# A nanobody against a staphylococcal haloacid dehalogenase-like hydrolase

This site on the Staphylococcus aureus haloacid dehalogenase-like hydrolase mixes charged side chains and backbone polar groups with nonpolar patches. A binder must cover greasy surface while compensating any polar group it cuts off from water.

Target sequence: MNVFLKLIGLEGVKEALIDLKAKGYQLGIVTSDTKKGVEQFLAHTNATSLFDLIISTEADAYEKPNPKVLSPLFEQYNVDPQKVAIVGDTANDMKTASNANLGMAIGVLTGIATKEELHEADIILNSAADILEALI

Starting nanobody: QVQLQESGGGLVQAGGSLRLSCAASGSPVSLNVMTWYRQAPGKQREWVATMYLLGTIDYASSVEGRFTLSRDNAKNTVYLQMNSLKPEDTAVYYCNLRRGRVSYWGQGTQVTVSS

This is the structural model for those sequences.
């Protein structure tokens, strides 16, 4: 079982996230947006119950790619980093995974980042909707 | 101990082709992210192409359509087929084998494209 974080607020991925939860995955969000803003978005899209952890770094001294942005995950859940995958659309997301020694860095092409900016990923997907292909 | 040996470089006329090889020992190429980089004199190292863990292949825009990355698991080797070569492709080409944070580099192979 793997614990996740990092969700880029992308329309159309909710069904994949529901399926991950049904398969026993834990889901989290790591964002530079405010926690209140993320919570409002999740409430508006009826997705709040999908996520076990929300990490907002907006006010923190740390920002990606510093692995300390993930400290709430490891402190609260005591998980092995090798059992954690990050899904992201920026080079900083991929570097965060490397710096935190995560088990998997999954880059998605639905953001602004180029293929070149994501080349440090372990897996590339067209969209977070395809995430089950990486995690089986 | 993982080791990488690049080969196949050389001098070629513009418009020509070369195939680079990266033979690996100590770890299967199929279980690692395999990347080619290149470095021209006086320039920073440049990403060229990557084969990811699920087999997706991406190329830098400067080489897309001209270069093809492939893998032969039985020989534990990746190849970079370089067609329609330009003088701008002149560089030392390096193979990189990576899983997560751990990576290994070959010694590089020189490619020189004359006009």
């Amino acid at each position: 079982m793997n614990v996740f974080l990092k969700l880029i607020g992308l329309e159309g991925v909710k069904e994949a996230l529901i399926d991950l939860k049904a398969k026993g995955y834990q889901l989290g969000i790591v964002t530079s947006d405010t926690k209140k803003g993320v919570e409002q978005f999740l409430a508006h899209t009826n997705a709040t119950s999908l996520f076990d952890l929300i990490i907002s770094t907006e006010a923190d001294a740390y920002e990606k790619p510093n692995p300390k942005v993930l400290s709430p995950l490891f402190e609260q859940y005591n998980v092995d980093p090798q059992k954690v995958a990050i899904v992201g659309d920026t080079a900083n997301d991929m570097k965060t995974a490397s710096n935190a020694n995560l088990g998997m860095a999954i880059g998605v092409l639905t953001g602004i980042a180029t293929k070149e900016e994501l080349h440090e990923a372990d897996i590339i997907l067209n969209s977070a909707a395809d995430i089950l292909e990486a995690l089986i | 101990q993982v080791q990488l040996q690049e080969s196949g470089g050389g001098l070629v006329q513009a418009g020509g082709s070369l195939r680079l090889s990266c033979a690996a020992s100590g770890s299967p190429v199929s279980l690692n992210v395999m990347t080619w980089y290149r470095q021209a004199p006086g320039k920073q190292r440049e990403w060229v192409a990557t084969m990811y863990l699920l087999g997706t292949i991406d190329y830098a825009s400067s080489v897309e359509g001209r270069f093809t990355l492939s893998r032969d698991n039985a020989k534990n080797t990746v190849y970079l087929q370089m067609n329609s070569l330009k003088p701008e492709d002149t560089a030392v080409y390096y193979c990189n084998l990576r899983r997560g944070r751990v990576s290994y580099w070959g010694q590089g192979t020189q490619v020189t494209v004359s006009s």

All structures and changes in binding come from a computational model of the interface, not from measurement. Numbering is sequential along each chain and follows no antibody scheme. Every mutation is in the nanobody, and each mutant is compared with the parent sequence, the best design up to that point.

## The surface around His119 and Asp122

The first mutant changes tyrosine 52 to valine in CDR2, where the ring lies against the target's His119, Ala121, Asp122 and Ile124. The interface is predicted to become far weaker, and the parent sequence stands. No reliable pose emerges, probably because a short, branched side chain cannot span that surface.

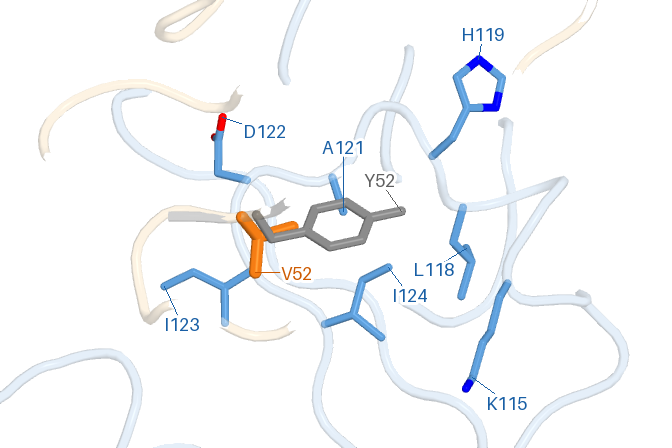
Tyrosine 52 to valine near target His119, Ala121, Asp122 and Ile124, with the old side chain gray, the new one orange and target residues blue. These views use one predicted model apiece and draw its polar contacts as dashes; the text counts only contacts that most of the models share.

Next comes threonine 56 to serine, at a residue that only grazes the target's Ile124. The complex is expected to bind about as tightly as before, so the parent sequence stays. Serine makes the same glancing contact, suggesting that the threonine methyl contributes little.

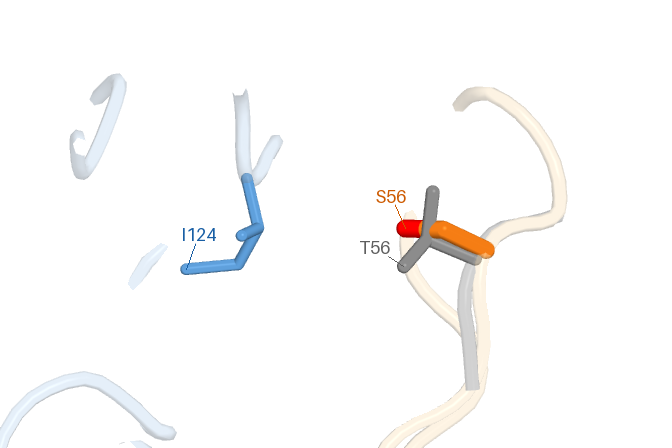
Threonine 56 to serine beside target Ile124.

Threonine 50 to glutamine is paired with arginine 98 to leucine. Thr50 brushes the target's His119, while Arg98 in CDR3 forms a salt bridge with target Asp122 and hydrogen bonds to the Glu120 and Ala121 backbone. The modeled complex is strongly destabilized, and both mutations are dropped. Its pose is uncertain. Leucine cannot supply arginine's polar bonds, but the longer glutamine could also be responsible.

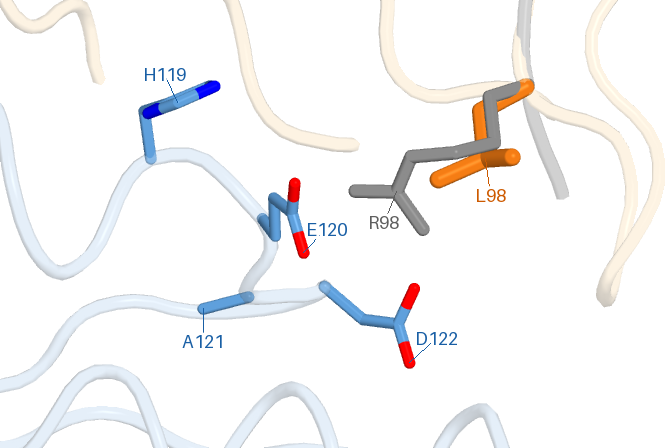
Arginine 98 to leucine, laid onto the earlier pose, with target His119, Glu120, Ala121 and Asp122.

## The Lys115 patch and the CDR2 and CDR3 contacts

Aspartate 58 to tryptophan replaces a CDR2 residue that rests against the target's Lys115 and forms a salt bridge with it. The mutation appears to boost predicted binding, and this mutant becomes the parent sequence. The indole covers target Leu109, Lys115, Leu118 and Ile124. Meanwhile, the nanobody's Glu64 pairs with Lys115, and its Tyr52 gains a hydrogen bond to the His119 backbone. The likely benefit is burial of a nonpolar patch while the lysine still has a charged partner.

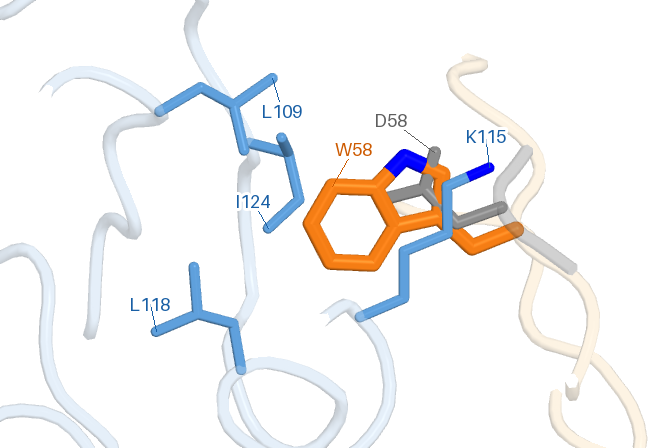
Aspartate 58 to tryptophan among target Leu109, Lys115, Leu118 and Ile124.

The next mutant combines arginine 98 to phenylalanine with glycine 100 to serine. Arg98 bonds to the target's Glu120, Ala121 and Asp122, whereas Gly100 only skims Asp122. The predicted interface weakens, and neither mutation is kept. Phe98 makes faint contact with target Glu120 and Asp122, and Ser100 with Gln82. Losing arginine's polar network is a plausible cause, though it is not tested alone.

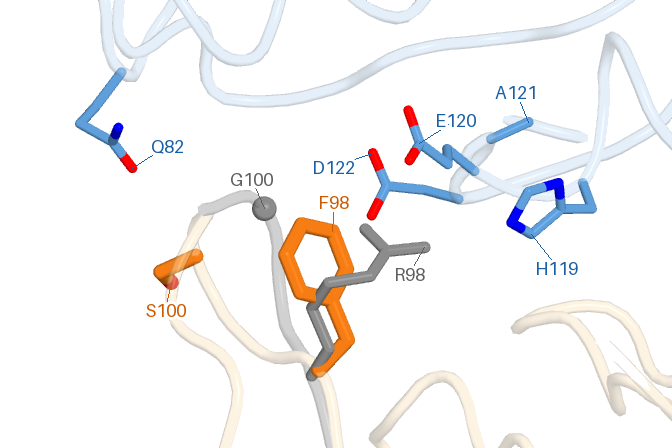
Arginine 98 to phenylalanine and glycine 100 to serine, with target Gln82, Glu120, Ala121 and Asp122.

Leucine 53 to glutamate comes with arginine 101 to tyrosine. Leu53 contacts the target's Met104, Asp122 and Ile123 and shares a backbone hydrogen bond with Asp122; Arg101 bonds to the backbone of target Ser98. The complex is predicted to bind far less tightly, leaving the parent sequence unchanged. The model cannot place this mutant with confidence. Adding an acid beside Asp122 and removing a positive charge could each be costly.

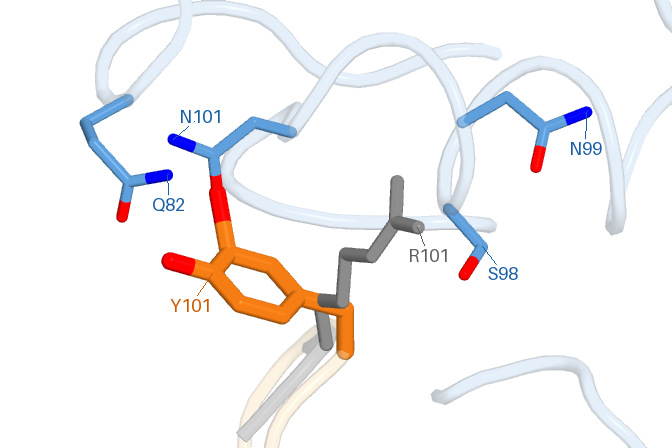
Arginine 101 to tyrosine near target Gln82, Ser98, Asn99 and Asn101.

Tyrosine 52 to threonine alters the residue that spans target His119, Ala121, Asp122 and Ile124 and now also bonds to the His119 backbone. In the model the complex is severely destabilized, so tyrosine stays. As with valine, no dependable pose results. A hydroxyl on a short side chain apparently cannot substitute for the ring.

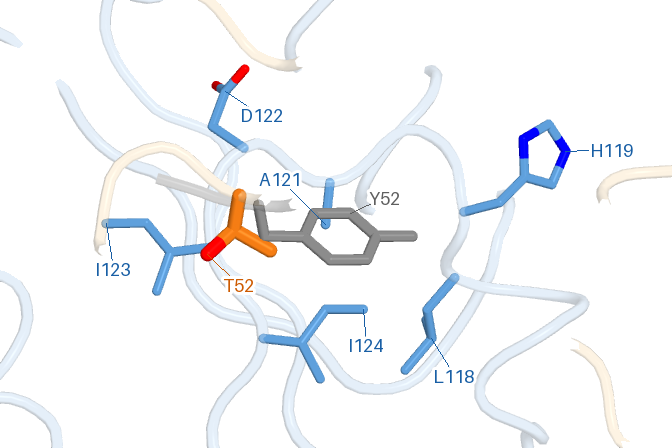
Tyrosine 52 to threonine near target His119, Ala121, Asp122 and Ile124.

Another mutant joins leucine 53 to lysine with tryptophan 58 to glutamine. Leu53 touches the target's Met104, Asp122 and Ile123, and Trp58 covers Leu109, Lys115, Leu118 and Ile124. The pair appears to compromise predicted binding and is set aside. Lys53 keeps the backbone bond but loses Met104, while Gln58 reaches only Lys115. New hydrogen bonds from the nanobody's Tyr59 and Arg101 seem unable to offset the nonpolar contact lost at both positions.

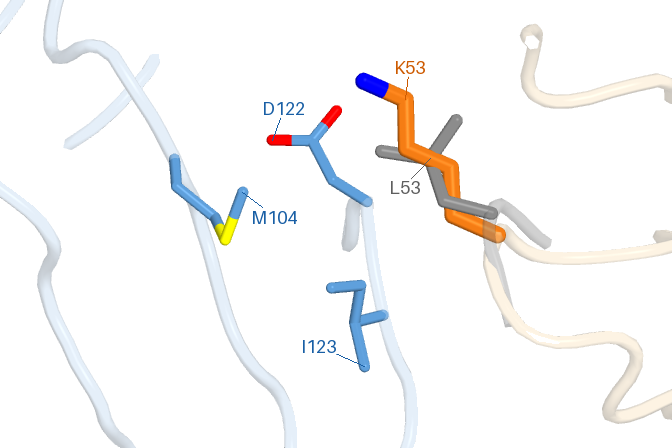
Leucine 53 to lysine beside target Met104, Asp122 and Ile123.

## The strand at Ile123 and Ile124

Leucine 54 to isoleucine reshapes a side chain lying against the target's Ile123 and Ala134. The interface is expected to become much weaker, and leucine remains. No trustworthy pose is found, so contacts cannot explain the result. Branching next to the backbone may suit this part of CDR2 poorly.

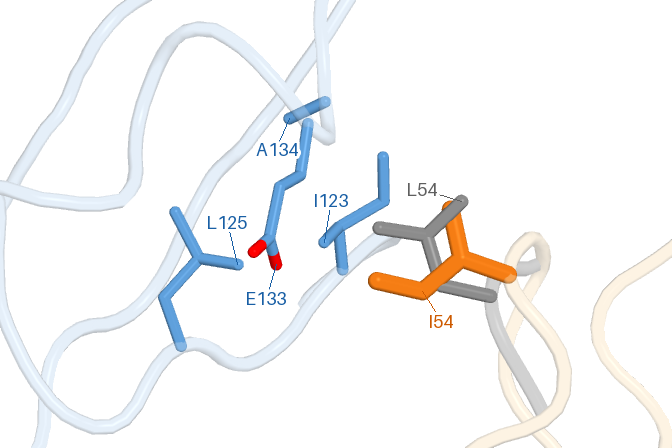
Leucine 54 to isoleucine near target Ile123, Leu125, Glu133 and Ala134.

Tryptophan 58 to tyrosine puts a smaller ring where the indole covers target Leu109, Lys115, Leu118 and Ile124. This complex binds less tightly in the prediction, so tryptophan is retained. Tyrosine misses Leu118 while keeping the other contacts, suggesting that the indole's full breadth matters.

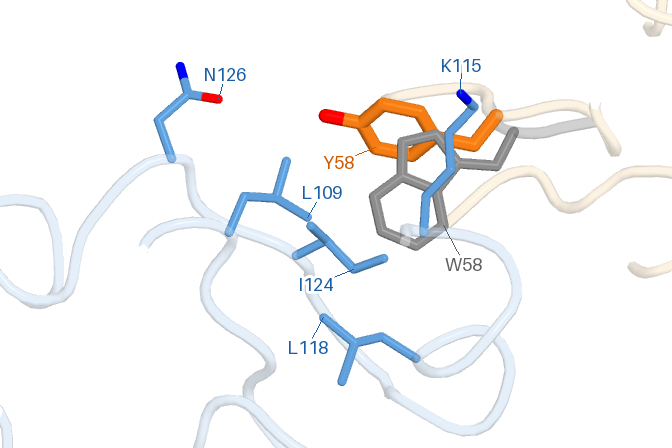
Tryptophan 58 to tyrosine among target Leu109, Lys115, Leu118 and Ile124.

Leucine 54 to asparagine is combined with glycine 100 to lysine. Leu54 meets the target's Ile123 and Ala134, and Gly100 lies at the fringe of Asp122. The modeled complex is greatly stabilized, making this the new parent sequence. Asn54 keeps contact with Ile123 and hydrogen bonds to the target's Ile124 backbone. Lys100 only brushes target Gln82, Leu102 and Gly103, but the nanobody's neighboring Arg101 gains a hydrogen bond to Ser98 and contacts with Gly103 and Met104. The new backbone bond and a better-seated CDR3 may both contribute.

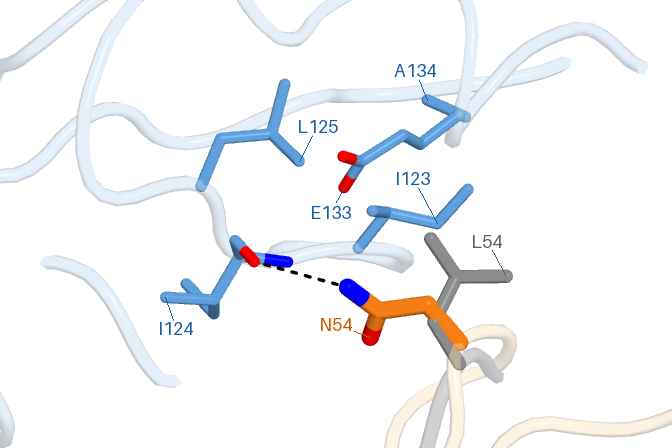
Leucine 54 to asparagine near target Ile123, Ile124, Glu133 and Ala134.

The following mutant takes tyrosine 52 to phenylalanine and asparagine 54 to leucine. Tyr52 lies across target His119, Ala121, Asp122, Ile123 and Ile124 and bonds to the His119 backbone; Asn54 touches Ile123 and bonds to the Ile124 backbone. Predicted binding appears to improve, and the mutant becomes the parent sequence. Both hydrogen bonds disappear, as does one from the nanobody's Ser61 to target Glu116. Phe52 preserves most of the ring contacts, Leu54 meets Ile123, Glu133 and Ile136, and the nanobody's Leu53 also reaches Ile136. Added nonpolar contact may outweigh the lost bonds, although neither mutation can be credited alone.

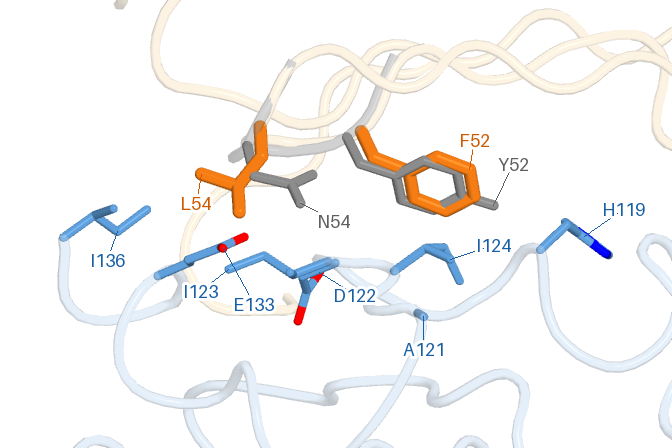
Tyrosine 52 to phenylalanine and asparagine 54 to leucine, with target His119, Asp122, Ile123, Ile124, Glu133 and Ile136.

## CDR2 and the adjoining CDR1 contact

Valine 33 to alanine accompanies phenylalanine 52 to isoleucine. Val33 in CDR1 touches the target's Asp122, and Phe52 covers His119, Ala121, Asp122 and Ile124. The computed interface becomes far weaker, and the parent sequence holds. The nanobody adopts a different pose, with Ala33 against target Asn101 and Ile52 against Pro67 and Ala100. Loss of the ring may unseat it, with the smaller residue at 33 possibly contributing.

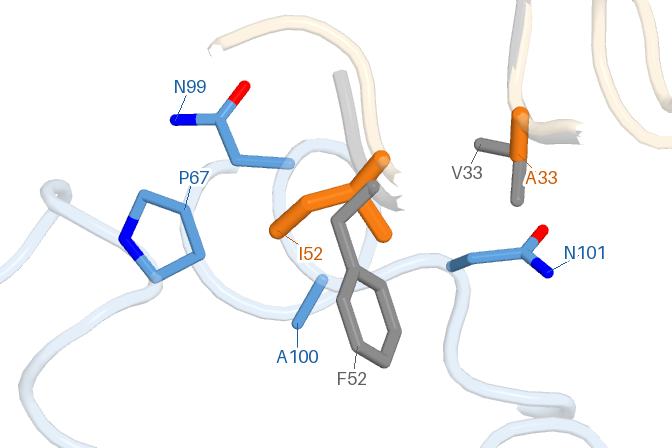
Phenylalanine 52 to isoleucine and valine 33 to alanine, with the old binder laid onto the new pose near target Pro67, Ala100 and Asn101.

Threonine 56 to tyrosine enlarges the residue that grazes target Ile124. The complex is predicted to bind less tightly, so threonine stays. Tyrosine makes fuller contact with Ile124, which leaves the decline unexplained.

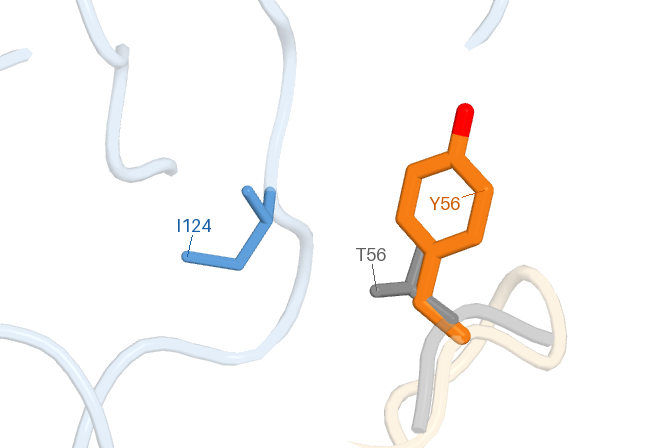
Threonine 56 to tyrosine beside target Ile124.

Phenylalanine 52 to alanine is paired with tyrosine 59 to arginine. Phe52 spans the target's His119, Ala121, Asp122 and Ile124, while Tyr59 only skims Lys115. The modeled complex is markedly destabilized, and the mutant is discarded. Ala52 touches only Ile123, and the nanobody's Leu53 loses Met104 and Asp122, including the backbone bond. Arg59 gains a backbone hydrogen bond with target Lys115, and the nanobody's Ala60 and Ser61 engage Glu116, apparently without compensating. The ring may help hold the adjacent loop against the target.

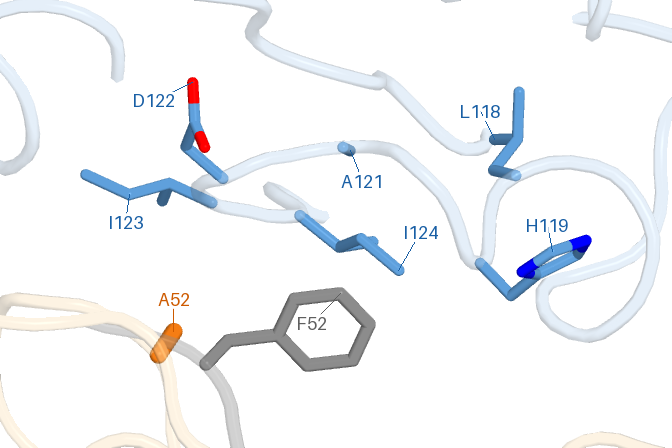
Phenylalanine 52 to alanine near target His119, Ala121, Asp122, Ile123 and Ile124.

Leucine 54 to tryptophan comes with threonine 56 to lysine. Leu54 contacts target Ile123, Glu133 and Ile136, and Thr56 lightly touches Ile124. The mutations appear to reduce predicted binding, and neither is adopted. Trp54 retains only Ile136, which the nanobody's Leu53 loses, while Lys56 settles against Ile124. The indole may be too bulky here, but tyrosine's result at 56 suggests that lysine could share the cost.

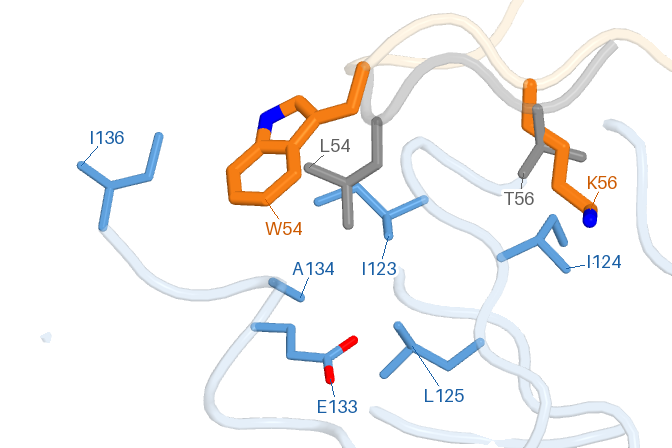
Leucine 54 to tryptophan and threonine 56 to lysine, with target Ile123, Ile124, Glu133 and Ile136.

## What the target wants from a binder

The best design differs from the start by tyrosine 52 to phenylalanine, aspartate 58 to tryptophan and glycine 100 to lysine. It is predicted to bind far better, with a confidently modeled interface.

Final nanobody: QVQLQESGGGLVQAGGSLRLSCAASGSPVSLNVMTWYRQAPGKQREWVATMFLLGTIWYASSVEGRFTLSRDNAKNTVYLQMNSLKPEDTAVYYCNLRRKRVSYWGQGTQVTVSS

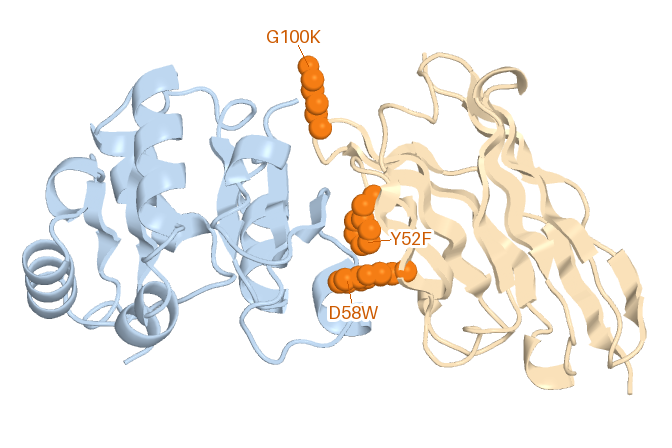
The whole final complex, with the target pale blue, the binder pale orange and side chains that differ from the start as orange spheres.

The predictions favor an aromatic ring at nanobody position 52, over the target's His119 to Ile124 stretch, and tryptophan at 58, over Leu109, Lys115, Leu118 and Ile124. They favor leucine at 53 and 54 beside target Ile123 and Ile136, though asparagine is also accommodated at 54. The nanobody's framework supports these contacts, with Trp47 against target Lys115, Glu116 and His119, and Glu64 paired with Lys115.

In CDR3, the favored design keeps Arg98 and Arg101, both forming salt bridges to target Asp122 and hydrogen bonds to nearby backbone. Lysine at 100 accompanies a large predicted gain, but its role may be indirect and is never isolated.

The predictions argue against nonaromatic replacements at 52, isoleucine at 54, smaller residues at 58 and bulk at 56, where threonine or serine suffices. Charge at 53, tryptophan at 54 and loss of either arginine also look unfavorable, although that evidence comes only from paired mutations.